A binder for this site on the TonB-dependent receptor plug domain-containing protein of a Gemmatimonadota bacterium faced a mixed chemical problem. Greasy valines lay among hydroxyl groups and charged arginines, and polar groups are costly to bury without a partner. All structures and binding outcomes here came from computer prediction, not measurement.

Target sequence: MTALVVTSACSHGSKPEGPPKADYSTLTAAELSQRQFYSAFEAVQTLRPNWLSQRGSGDPVQVYVDDNHVGGVEVLKSIRISSVGQMRHIDGIQAPARYGAGHEGGVILVSTRAVRH

Starting binder: QKEYKGGTITFKPLDDPSKTRKVKITRIIILRGENGSQNVIVFLEDGNAFLFLADEIKKLTITKDKVKLELNRYEQEGKPFDVTAEAKPRKKNQ

A model of the two together, with the target as the first chain:
């Protein structure tokens, strides 16, 4: 009985219908590879546009690269996506506890990719 | 981590060297990455910043008088550039 074709009902591959909760606070290397982006700004604007908004906050969004403060979101326009390993977001409620005053708009953390040598 | 101020970065398009651009640097940060590699962040006077990874860097020379950076190959929007930068070390209590 080759109703094992039924197993091809599993041929959807893995599957499960409802996805597990996505980690919207992280942009992974895989997600950054989905499209042809030139800059970190384009990637965030396309995949996580709400990271760029400090709506309801008076403070601008702050950007860090490998634990170094580099400025506001405009700096993301000059960070080539090919240099990025992943990006993370810390919202404006949590960010001040870790970074101090002036971070109530949230923080975008850029981690550089592994160097190939 | 070290900070350097002043100097310029030059972007020379390989396709059209007559469109070379030279921009003033406000700050350079040199970061030790994993396995001792040195990544570089260059801040420009227009508020922009550029990140260069160790495997993109052809030569990084650090002396007490200056830092000098040359890239192996730099591409922006698919176009190749020769990029060099030179800046002076931050002086004490400057």
């Amino acid at each position: 009985m080759t109703a094992l074709v039924v197993t091809s009902a599993c041929s959807h591959g893995s599957k499960p219908e409802g996805p597990p909760k996505a980690d919207y606070s992280t942009l992974t290397a895989a997600e950054l590879s989905q499209r042809q982006f030139y800059s970190a700004f384009e990637a965030v604007q396309t995949l996580r546009p709400n990271w760029l908004s400090q709506r309801g906050s008076g403070d601008p969004v702050q950007v860090y690269v490998d634990d170094n403060h580099v400025g506001g979101v405009e700096v993301l326009k000059s960070i080539r996506i090919s240099s990025v390993g992943q990006m993370r977001h810390i919202d404006g409620i949590q960010a001040p506890a870790r970074y101090g005053a002036g971070h109530e708009g949230g923080v975008i953390l850029v981690s550089t990719r592994a160097v190939r040598h | 981590q070290k900070e350097y101020k002043g100097g310029t970065i030059t972007f020379k398009p390989l396709d059209d060297p007559s469109k070379t651009r030279k921009v003033k640097i406000t700050r350079i940060i040199i970061l030790r990455g994993e396995n001792g590699s040195q990544n570089v962040i260059v801040f420009l006077e227009d508020g922009n910043a550029f990140l260069f990874l160790a495997d993109e860097i052809k030569k990084l020379t650090i002396t007490k008088d200056k830092v000098k950076l040359e890239l192996n190959r730099y591409e922006q929007e698919g176009k190749p550039f020769d990029v060099t930068a030179e800046a002076k070390p931050r002086k004490k209590n400057q």

Each design was compared with the reference, the best binder so far, initially the starting sequence. Numbered residues are the binder's unless assigned to the target.

## Design 1: Ala54 and Glu56

The sequence containing serine in place of Ala54 and phenylalanine in place of Glu56 was predicted to bind far more loosely. Ala54 had rested against target Val115, and Glu56 had formed a salt bridge with target Arg80. No reliable pose emerged, but phenylalanine could not have supplied that charge pairing.

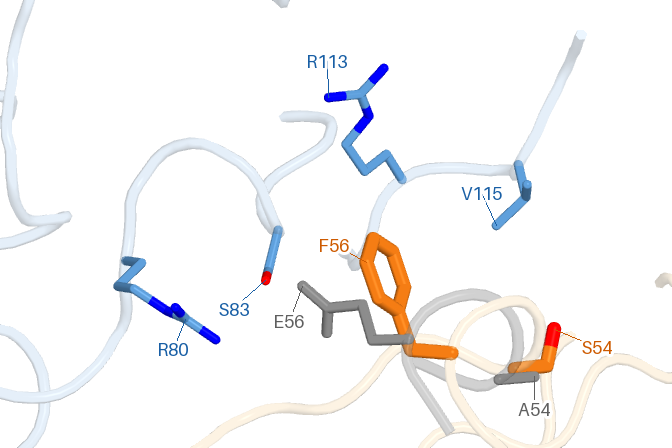
Phenylalanine for Glu56 and serine for Ala54 near target Arg80 and Val115, with old side chains gray, new ones orange and target residues blue. Here and below, any dashes link polar atoms that lie close in one sampled model; the text goes by what most predictions agree on, which may be fewer bonds.

## Design 2: Asn48 and Glu56

Glutamine in place of Asn48, with asparagine in place of Glu56, was predicted to reduce affinity. The longer amide at 48 lost the hydrogen bond to target Ser78, and neutral Asn56 lost the salt bridge. Phe50 also left target Ser78, and a new bond from Asn39 to target Thr112 apparently could not offset these losses.

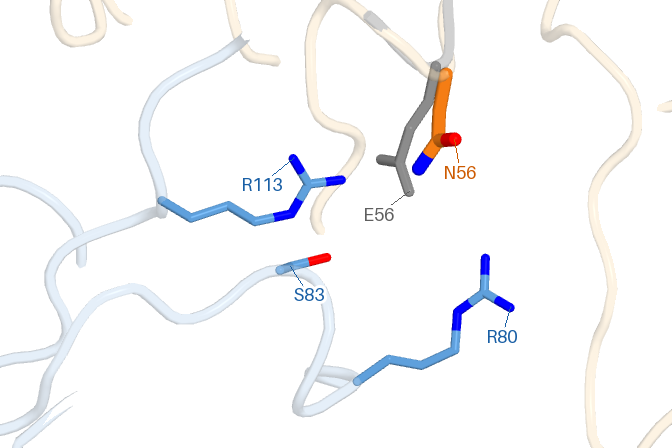
Asparagine for Glu56 near target Arg80, Ser83 and Arg113.

## Design 3: Leu31 and Phe43

The predicted effect of arginine in place of Leu31 and tyrosine in place of Phe43 was that binding got much weaker. These strand residues had lain against target Asn68 and Val70, respectively. Both swaps added polarity to packing positions, but without a dependable pose the cause remained uncertain.

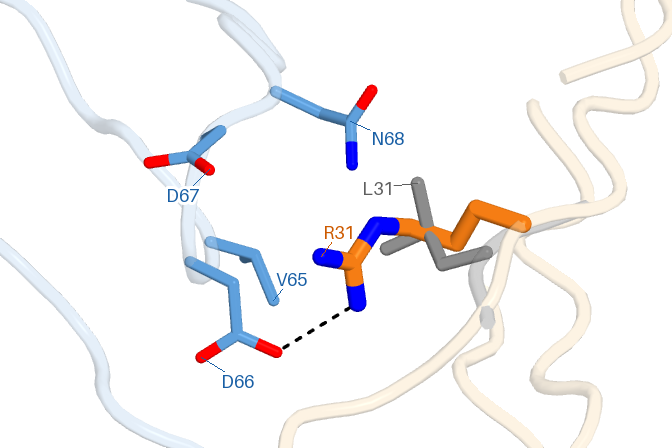
Arginine for Leu31 near target Val65, Asp66 and Asn68.

## Design 4: Gln1 and Asn72

With serine in place of Gln1 and aspartate in place of Asn72, the binder was predicted to hold more tightly. Gln1 had only grazed target Asn68, and neither new residue made a lasting contact, so any benefit was presumably indirect. Elsewhere, Ser37 settled against target Val115, while Tyr74 and the Glu75 backbone gained hydrogen bonds to target Arg80. This became the reference.

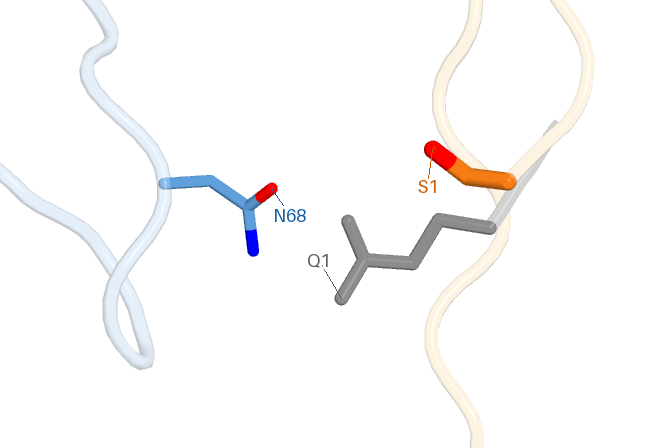
Serine for Gln1 near target Asn68.

## Design 5: Glu56 and Gln76

Aspartate in place of Glu56, with valine in place of Gln76, was computed to reduce affinity sharply. Aspartate kept the charge but lost the bridge to target Arg80, probably for lack of reach. Val76 gave up only faint contacts. Asp55 also lost its salt bridge to target Arg113, and Ser37 and Ala54 left target Val115.

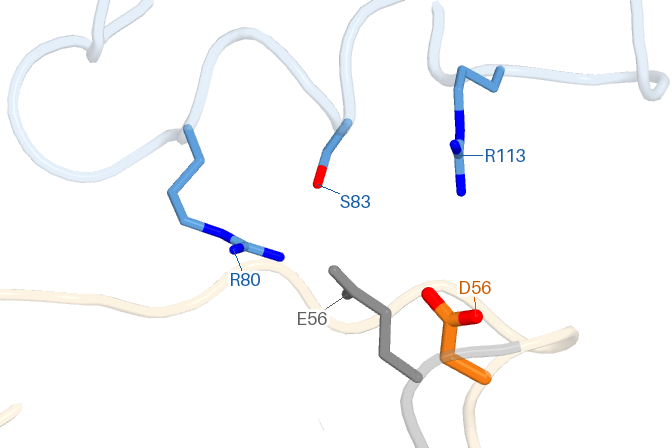
Aspartate for Glu56 near target Arg80, Ser83 and Arg113.

## Design 6: Asn35 and Gln76

Aspartate in place of Asn35 and valine in place of Gln76 were expected to leave binding about the same, so the reference stayed. Position 35 traded packing on target His117 for a hydrogen bond to the backbone of target Val115. Val76 again made no stable contact, and its apparent tolerance here pointed to Asp56 as the previous design's main liability.

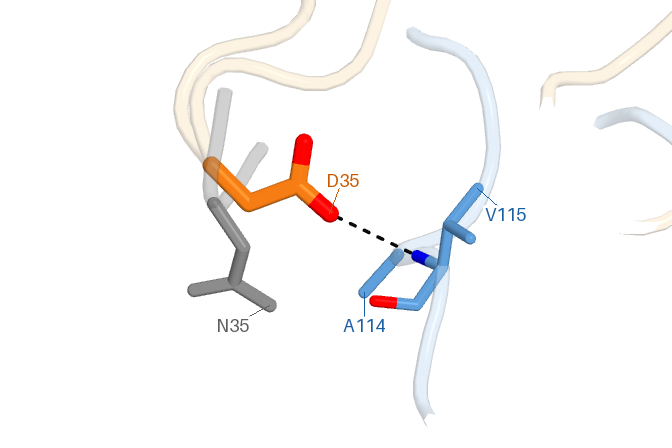
Aspartate for Asn35 near target Ala114 and Val115, with the old binder laid onto the new pose.

## Design 7: Leu53 and Glu77

The sequence containing asparagine in place of Leu53 and leucine in place of Glu77 was predicted to bind more loosely. Leu77 still touched target Tyr38. Asn53 gained a hydrogen bond to target Ser83 but lost leucine's packing on target Thr112, and Asp55 released the backbone of target Arg116. Nonpolar coverage may have been worth more than the new bond.

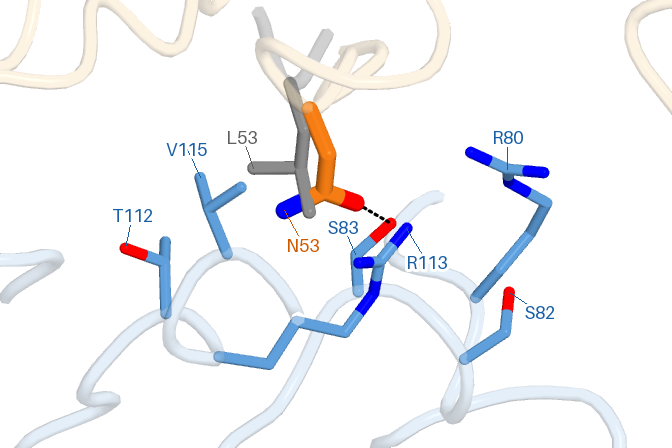
Asparagine for Leu53 near target Ser83, Thr112 and Arg113.

## Design 8: Gly47 and Glu77

Tryptophan in place of Gly47 and tyrosine in place of Glu77 were together modelled as affinity-reducing. As before, position 47 only brushed target Val75 and position 77 lay against target Tyr38. The added rings found no new partners, and the contacts did not explain the decline.

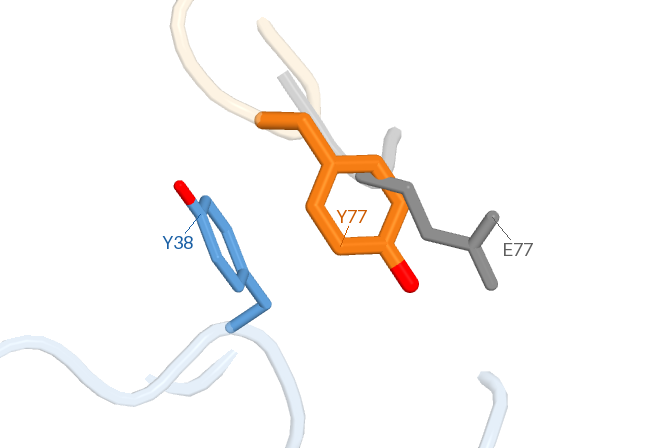
Tyrosine for Glu77 beside target Tyr38.

## Design 9: Ile29 and Phe50

Serine in place of Ile29 and glycine in place of Phe50 were expected to make binding much weaker. The smaller residues surrendered packing on target Asn68 and Ser78, respectively, and Tyr74 lost its hydrogen bond to target Arg80. Glycine, a poor strand former, may also have loosened the sheet.

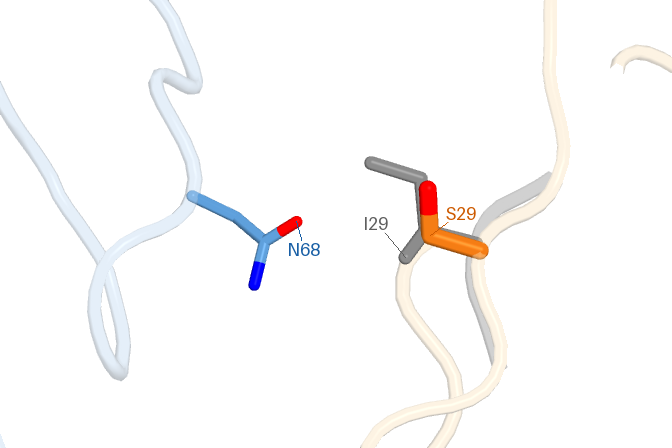
Serine for Ile29 near target Asn68.

## Design 10: Glu34 and Gly47

With histidine in place of Glu34 and alanine in place of Gly47, the predicted grip was looser. His34 skimmed target Thr112, where glutamate had made no steady contact, and position 47 shifted its faint touch from target Val75 to target Glu74. Such marginal changes offered no clear explanation.

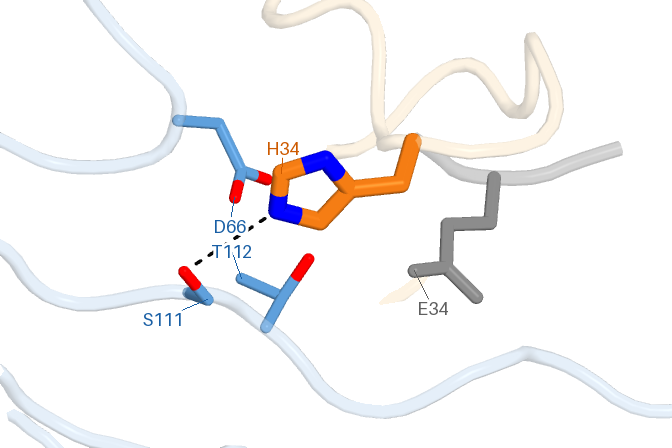
Histidine for Glu34 near target Asp66 and Thr112, with the old binder laid onto the new pose.

## Design 11: Asn39 and Phe43

Glutamine in place of Asn39, with tyrosine in place of Phe43, was predicted to reduce affinity greatly. Asn39 had lightly touched target Thr112 and Val115. As in design 3, which shared Tyr43, no trustworthy pose appeared. A hydroxyl beside target Val70 may have been unwelcome, though that swap was never tested alone.

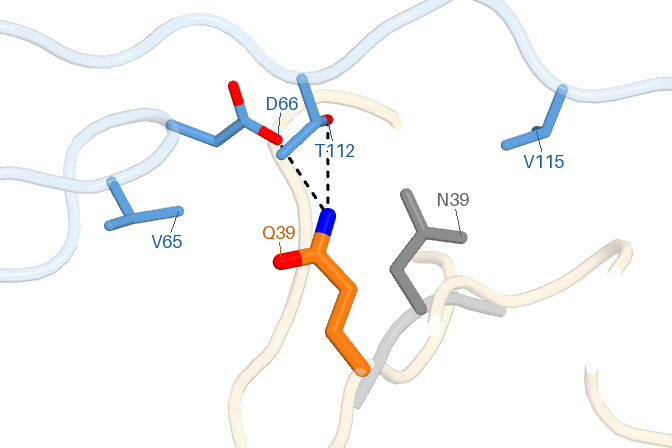
Glutamine for Asn39 near target Thr112 and Val115.

## Design 12: Ser37 and Glu75

The computed effect of lysine in place of Ser37 and tryptophan in place of Glu75 was that binding got far weaker. Lys37 still met target Val115, but the binder shifted, perhaps to accommodate the bulk. Tyr74 and the backbone at 75 lost their hydrogen bonds to target Arg80, while Asp55 let go of target Arg113 and Arg116.

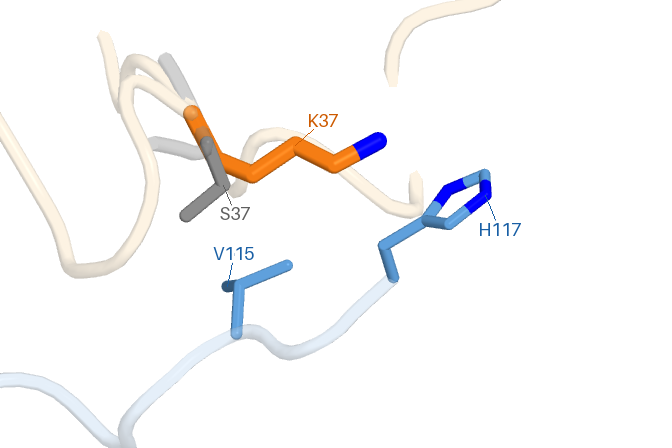
Lysine for Ser37 near target Val115 and His117.

## Design 13: Ile41 and Ala49

The sequence containing valine in place of Ile41 and serine in place of Ala49 was computed to bind less tightly. One carbon shorter, Val41 no longer reached target Val65 and Val70, and Ile29 left target Asn68. A new backbone hydrogen bond from position 49 to target Ser78 seemed a poor return for that packing.

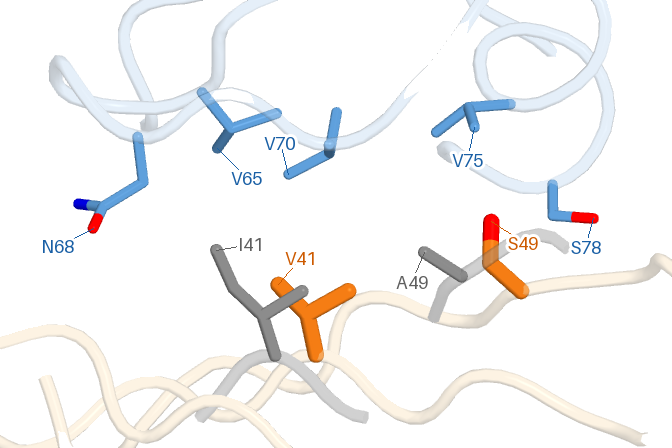
Serine for Ala49 and valine for Ile41 near target Val65, Val70 and Ser78.

## Design 14: Asp55 and Glu77

Glutamate in place of Asp55, with lysine in place of Glu77, was predicted to be strongly affinity-reducing. Asp55 had paired with target Arg113, packed on target Val115 and bonded to the backbone of target Arg116. The longer glutamate merely grazed that last residue, suggesting that length mattered alongside charge. Lys77 stayed on target Tyr38, but its reversed charge may have contributed.

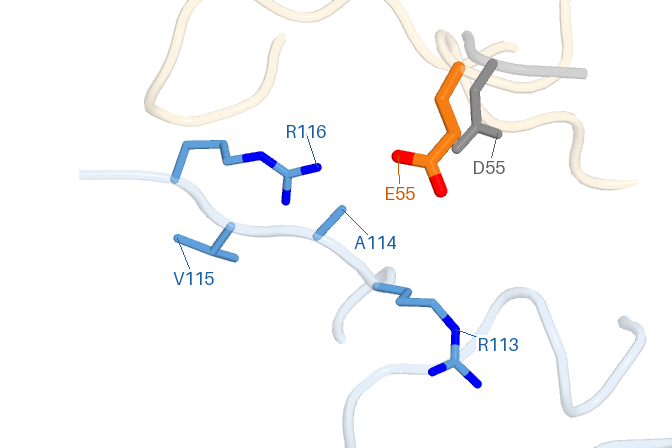
Glutamate for Asp55 near target Arg113, Val115 and Arg116.

## Design 15: Ala49 and Glu77

Glutamine in place of both Ala49 and Glu77 was expected to weaken binding greatly. Where alanine had made only glancing contacts, Gln49 packed on target Val75 and hydrogen-bonded to target Ser78. Gln77 remained against target Tyr38. These contacts did not explain the result; crowding at 49 or lost charge at 77 were possibilities.

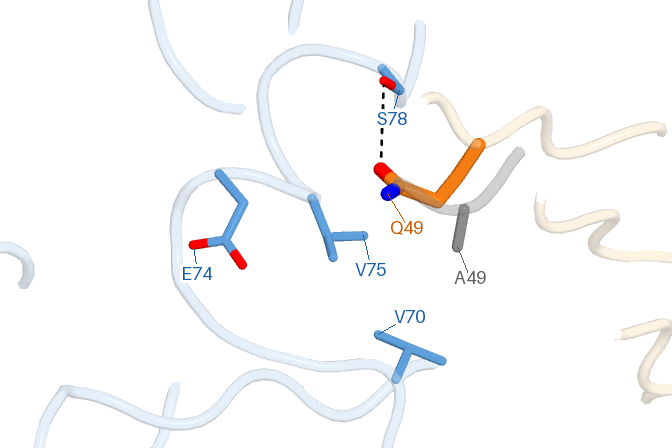
Glutamine for Ala49 near target Val70, Val75 and Ser78.

## Design 16: Gly33 and Ser37

With arginine in place of Gly33 and alanine in place of Ser37, binding was predicted to be tighter. Arg33 reached from a previously idle position to hydrogen-bond with target Thr112. Ala37 offered target Val115 a nonpolar partner, and Asn35 bonded to that valine's backbone. These gains apparently outweighed Ala54 leaving target Val115 and Asp55 releasing the target Arg116 backbone. Both swaps entered the reference.

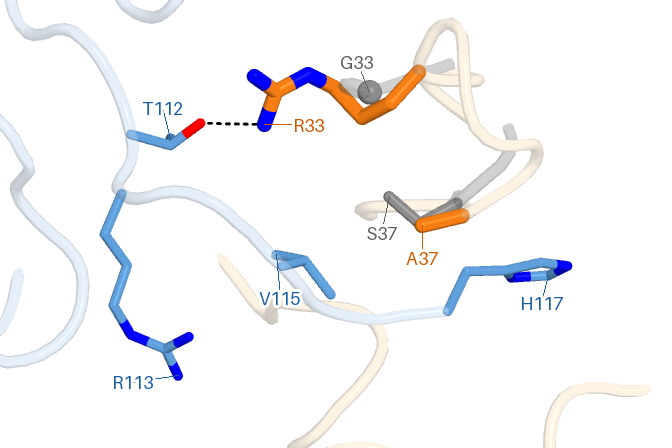
Alanine for Ser37 and arginine for Gly33 near target Thr112 and Val115.

## Design 17: Arg32 and Glu75

Proline in place of Arg32, with aspartate in place of Glu75, was modelled as sharply affinity-reducing. Position 32 had no steady target contact either way, but proline may have distorted its strand. The backbone at 75 lost its bond to target Arg80, Asn35 and Ala37 left target Val115, and Asn48 released target Ser78. Gains elsewhere, including a salt bridge from Arg33 to target Asp66, did not appear to compensate.

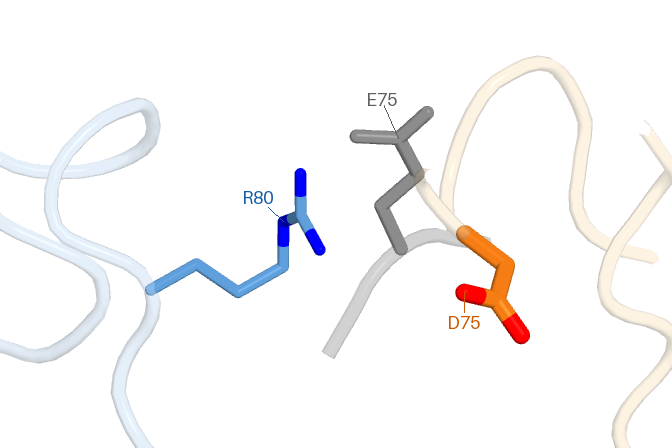
Aspartate for Glu75 near target Arg80.

## What the target wanted

Design 16 was best overall, carrying Ser1, Arg33, Ala37 and Asp72. It was predicted to bind far more tightly than the start, with a confidently modelled interface.

Final binder: SKEYKGGTITFKPLDDPSKTRKVKITRIIILRRENGAQNVIVFLEDGNAFLFLADEIKKLTITKDKVKLELDRYEQEGKPFDVTAEAKPRKKNQ

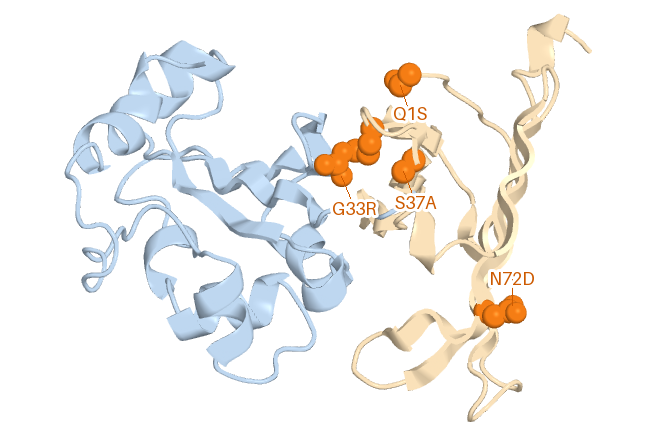
The final complex, with the target pale blue, the binder pale orange and side chains differing from the start as orange spheres.

Because swaps came in pairs, individual preferences remained inferences. The predictions favored substantial nonpolar side chains for packing: Ile41 and Phe43 against target Val70, Phe50 against target Ser78, Leu51 against target Val65, and Leu53 against target Thr112. Small Ala37 suited target Val115.

They also favored polar groups of the proper reach: Asp55 for target Arg113, Glu56 for target Arg80, Asn48 for target Ser78, Arg33 for target Thr112 and Asn35 for the target Val115 backbone. Tyr74 and the Glu75 backbone further secured target Arg80.

The predictions argued against resizing the salt-bridging acids, shrinking the packing residues or making them polar, enlarging Gly47 or Ala49, and replacing Glu77. New hydrogen bonds were seldom favored when established contacts were lost along the way.